Client: The target is a YCII-related domain-containing protein from Chlorellaceae, possibly just one domain of it: MQASAASGNTYHVLQYKFVPDMETKRAPVRQAHLDYLKNLADEKKLAMGGALVEPLDSSLLIFRNISKEEVEKIAVEDPYTKGDLVAEWTVRRYMRVVGDAE

The starting minibinder is: QRLRFSRRALRRYIRREQSFLAIFLKSIRANAREFARRNPGPGGRRKLRRFVRRRFRNFFKQRRIARRLFLRRMRQRR

Consultant: All structures and outcomes here are computed, with no measured affinities behind them.

Client: What does E34L do to the binder?

Consultant: E34, on the first helix, forms a salt bridge with target K25 and lies near the like-charged D21. The design ranks worse, and the model cannot place it reliably. Leucine has no charge to offer K25, which probably outweighs any relief from repulsion.

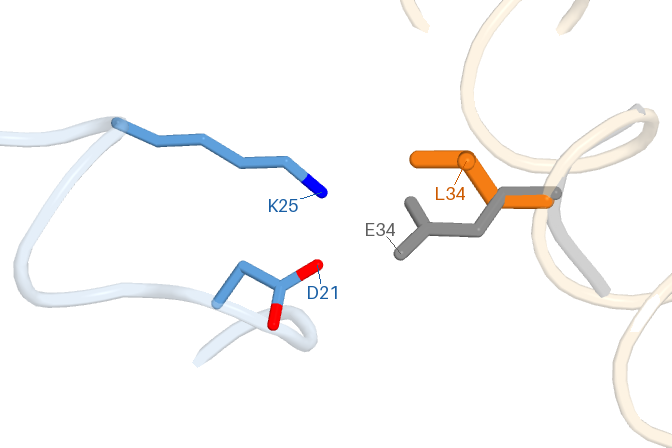
E34L overlaid on the parent's pose near D21 and K25, with the old side chain gray, the new one orange and target residues blue. Here and below, any dashes link polar atoms that lie close in one sampled model; the discussion ignores those that don't recur across predictions.

Client: And N58I, on the second helix?

Consultant: N58 hydrogen-bonds to the backbone of target A87 and rests against A87 and E88. The mutation is predicted to be deleterious, leaving no dependable binding mode. Isoleucine's side chain cannot hydrogen-bond, as this strand seems to require.

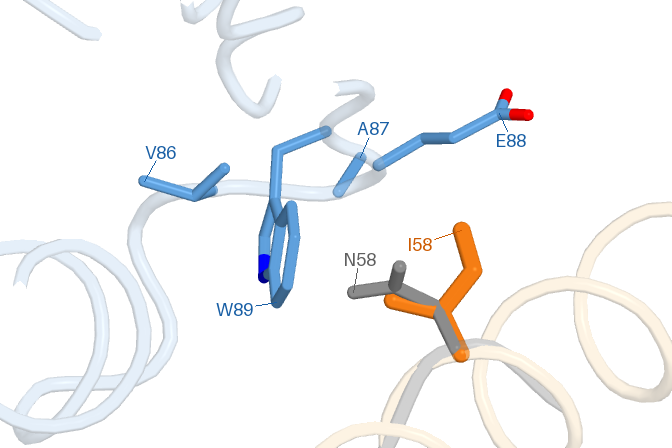
N58I overlaid on the parent's pose beside target residues V86 to W89.

Client: What about R72E?

Consultant: R72, late in the second helix, pairs with target E69. The reversal is predicted to be neutral. The glutamate finds no lasting partner, so that salt bridge looks dispensable. The parent sequence keeps R72.

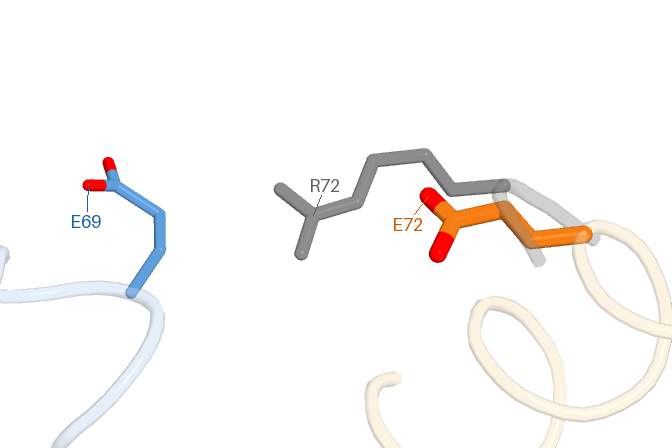
R72E shown with target E69.

Client: How does I23H fare?

Consultant: I23, on the first helix, lies against target G83. The design ranks lower, and its placement becomes uncertain. Glycine leaves the backbone exposed, and an aliphatic side chain may cover it better than a polar ring.

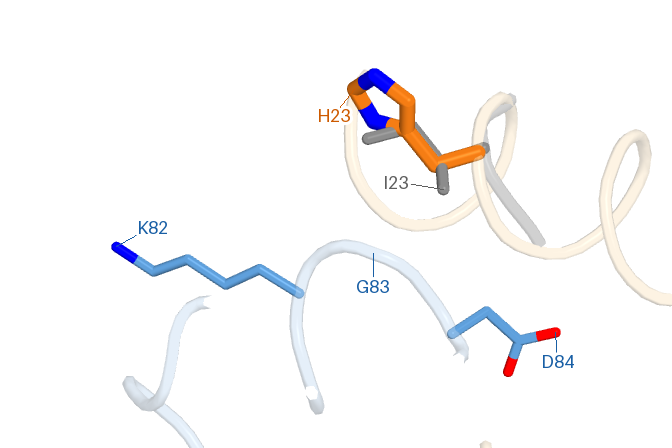
I23H overlaid on the parent's pose near target K82, G83 and D84.

Client: Suppose we make E34K?

Consultant: That reverses the charge between target K25 and D21. The calculation disfavors it and settles on no clear pose. Both lysine and leucine give up the attraction to K25, the likely shared cause.

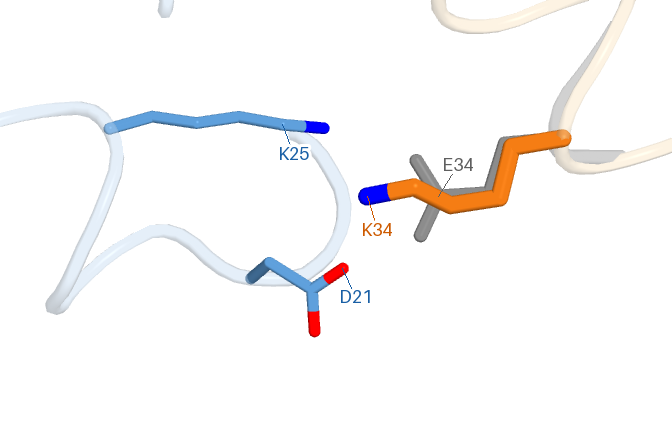
E34K overlaid on the parent's pose near target D21 and K25.

Client: What happens with R54K?

Consultant: R54, on the second helix, sits close to another positive charge, target K17. This design is less likely to bind, by the model, and has no trustworthy pose. The charge is unchanged, so the contacts do not explain the loss.

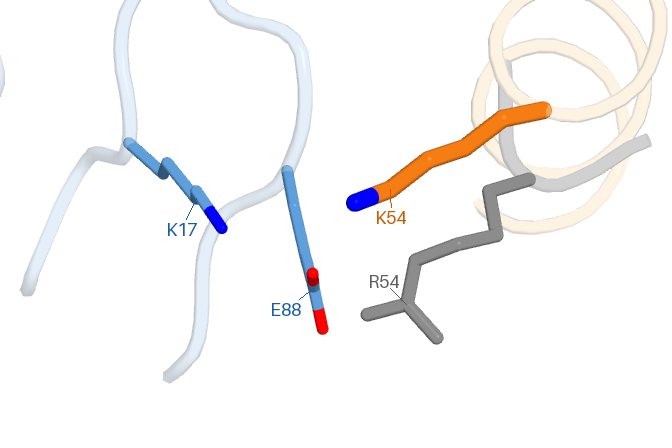
R54K shown with target K17 and E88.

Client: And I65M?

Consultant: I65, on the same helix, nestles against target E72, V76 and W89. Methionine ranks worse, with no well-defined complex. The patch may prefer a compact, branched side chain to a long, flexible one.

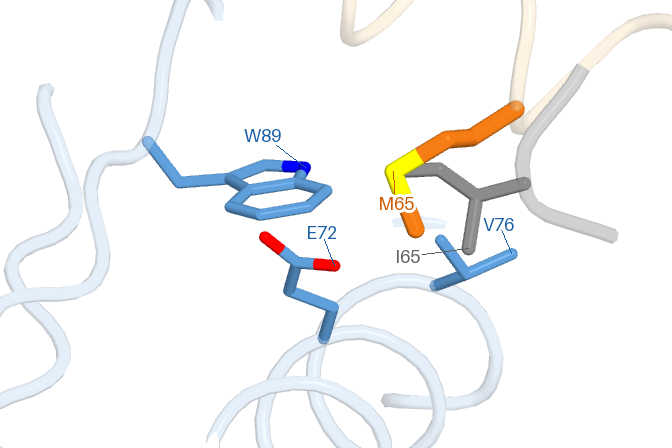
I65M shown with target E72, V76 and W89.

Client: What does R16E do?

Consultant: R16, on the first helix, has no consistent contact with the target. The mutation is predicted to be beneficial and joins the parent sequence. E16 has no stable partner either, so direct contacts offer no explanation. Trimming the binder's large positive charge might help.

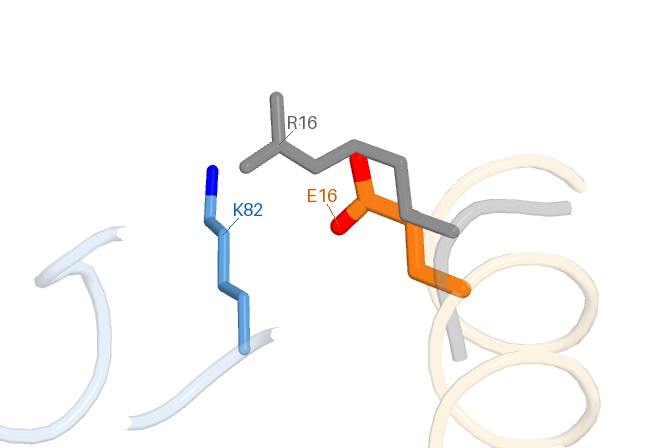
R16E shown with target K82.

Client: How about Q62I?

Consultant: In the current parent sequence, Q62 on the second helix leans on target W89. The ranking hardly moves, so Q62 stays. Isoleucine touches T81 as well as W89, and binder N58 gains a hydrogen bond to the V86 backbone. The site appears to accept polar or nonpolar packing.

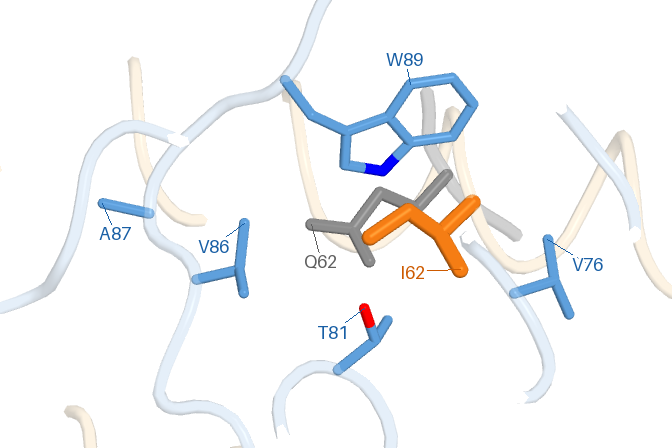
Q62I shown with target V76, T81 and W89.

Client: What comes of N31D?

Consultant: N31, on the first helix, only grazes target V19 and K25. The design ranks higher and becomes the parent sequence. D31 forms a salt bridge with K25, while binder E34 no longer sits close to D21. Both changes plausibly improve the charge match.

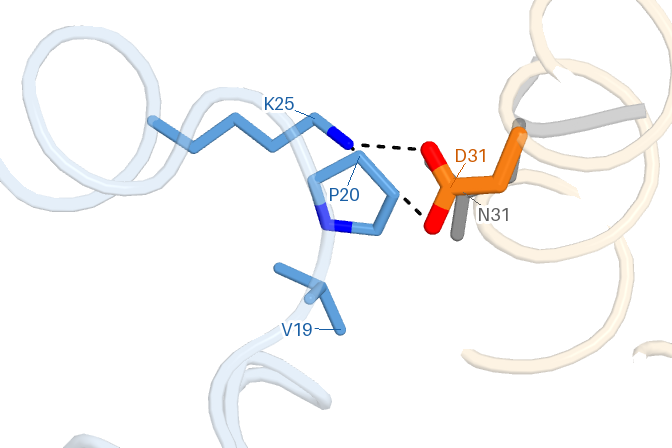
N31D shown with target V19, P20 and K25.

Client: And F20A?

Consultant: F20, on the first helix, rests on target K82. The calculation strongly favors alanine, which is carried forward. A20 makes no persistent contact, but binder Q62 now reaches V76. Meanwhile D31 nears the like-charged D84, and N58 loses a hydrogen bond to the W89 backbone. Removing the bulky ring may let the helices seat better.

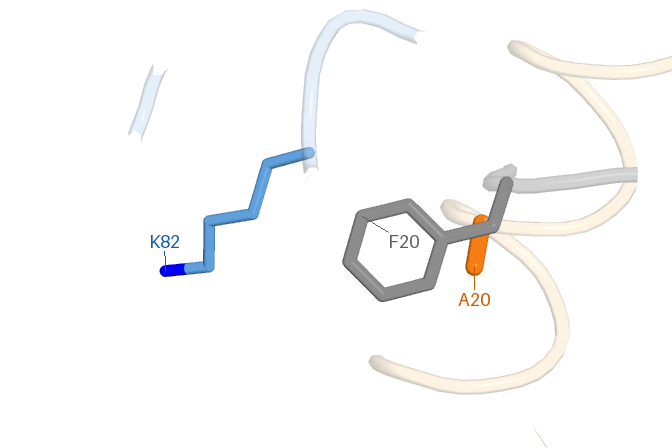
F20A shown with target K82.

Client: What about F51Y?

Consultant: F51, on the second helix, sits against target P20. The design ranks far lower. Tyrosine still touches P20, and binder N58 regains its bond to W89, but F24 and D31 draw away from D84. The added hydroxyl may nudge the first helix out of position.

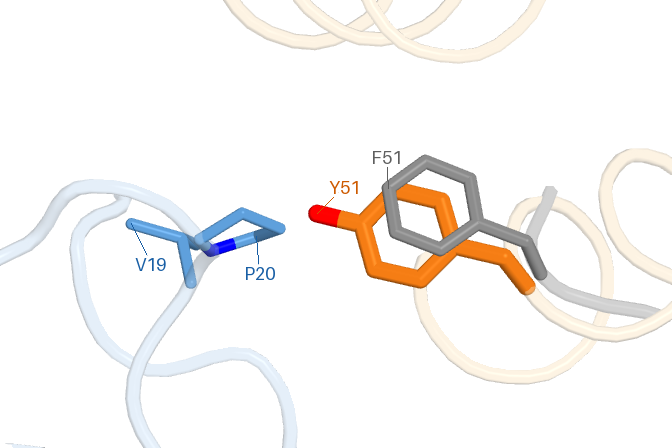
F51Y shown with target V19 and P20.

Client: How does F24S turn out?

Consultant: F24, on the first helix, covers target D84. The mutation is predicted to be deleterious. Serine scarcely reaches D84, and binder D31 also moves away from it. Unlike the ring at position 20, this one seems to provide useful packing.

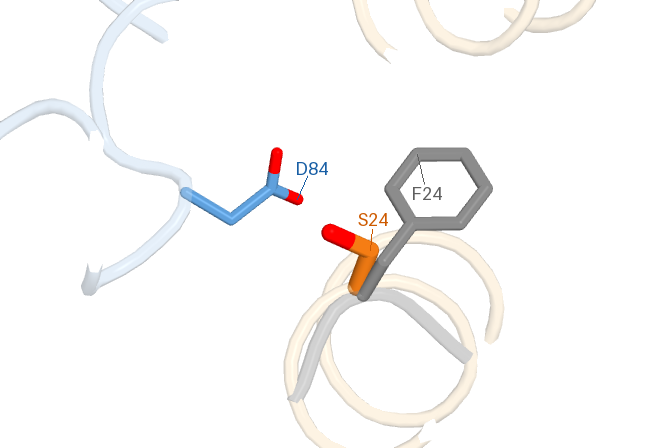
F24S shown with target D84.

Client: What does I23R do?

Consultant: It replaces the isoleucine lying on target G83. The design is much less likely to bind, by the model. Arginine only brushes K82 and D84. Binder N58 bonds to W89 again, but F24 loses its packing on D84 and S27 its hydrogen bond there. As with histidine, a larger polar residue apparently fits this loop region poorly.

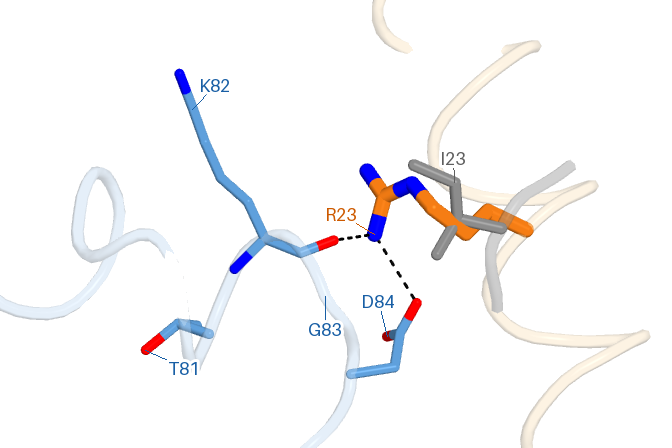
I23R shown with target residues T81 to D84.

Client: And R38L?

Consultant: R38, on the first helix, forms a salt bridge with target D21 in the current parent sequence. Leucine ranks worse. It holds no contact, and although binder E34 pairs with K25 again, that apparently cannot make up for leaving D21 unpartnered.

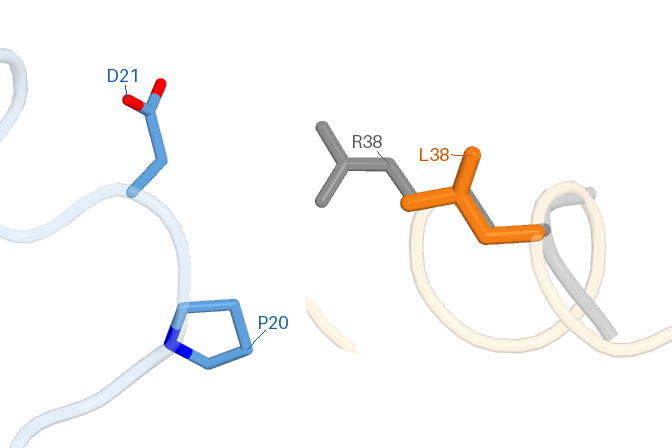
R38L shown with target P20 and D21.

Client: What happens with D31N?

Consultant: D31 pairs with target K25 while lying near D84. The reversion is strongly disfavored by the calculation. Asparagine once more only skims V19 and K25. The two side chains have similar shapes, so the charge probably matters, with attraction to K25 outweighing repulsion from D84.

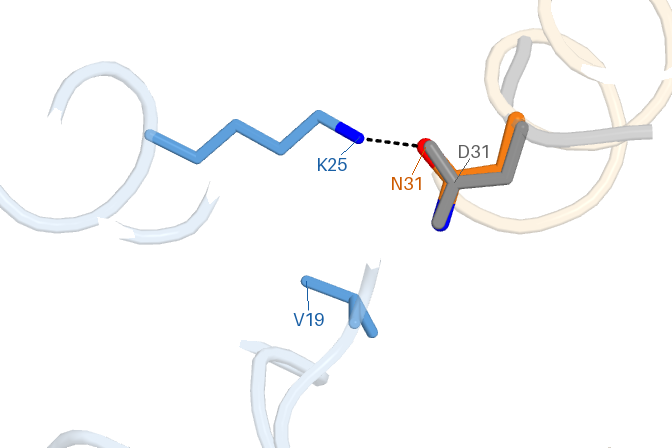
D31N shown with target V19 and K25.

Client: How about R55D?

Consultant: R55, on the second helix, makes a salt bridge with target D84 and lies against A87. The design ranks far worse, and the model finds no convincing arrangement. A short acid likely loses the packing and turns attraction into repulsion.

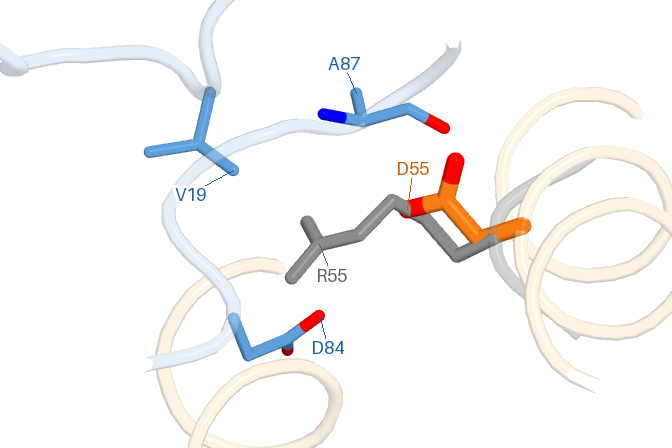
R55D overlaid on the parent's pose near target V19, D84 and A87.

Client: Which design is best overall?

Consultant: R16E/F20A/N31D ranks far above the start and has a confidently predicted interface. Its sequence is: QRLRFSRRALRRYIREEQSALAIFLKSIRADAREFARRNPGPGGRRKLRRFVRRRFRNFFKQRRIARRLFLRRMRQRR

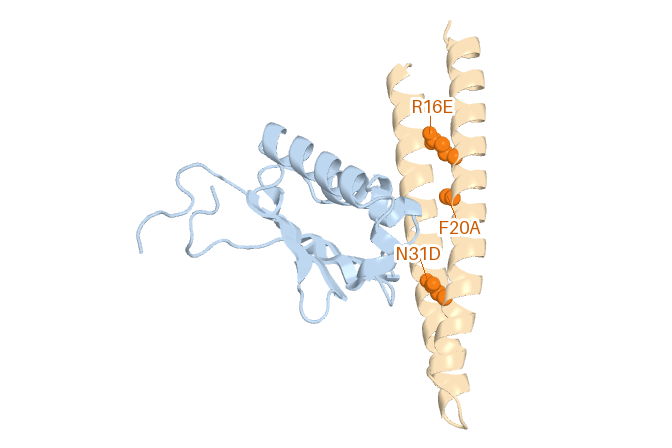
The final complex, with the target pale blue, the binder pale orange and side chains that differ from the start as orange spheres.

Client: So what does this target want from a binder?

Consultant: The predictions favor matched charges: aspartate at binder position 31 for target K25, and arginines at 38 for D21 and 55 for D84. They favor nonpolar packing from I23 on G83, F24 on D84, F51 on P20, and I65 on V76 and W89. N58 supplies hydrogen bonds to the target's strand backbone. S27, K61, R68 and L69 also make contacts, but their importance is untested.

Away from direct contact, the model prefers alanine to phenylalanine at 20 and glutamate to arginine at 16, while 62 and 72 tolerate the substitutions tried. It argues against large polar residues at 23, serine at 24, an acid at 55, and removing the charge at 31, 38 or, in the starting context, 34. Even the conservative swaps F51Y, R54K and I65M are predicted to hurt binding.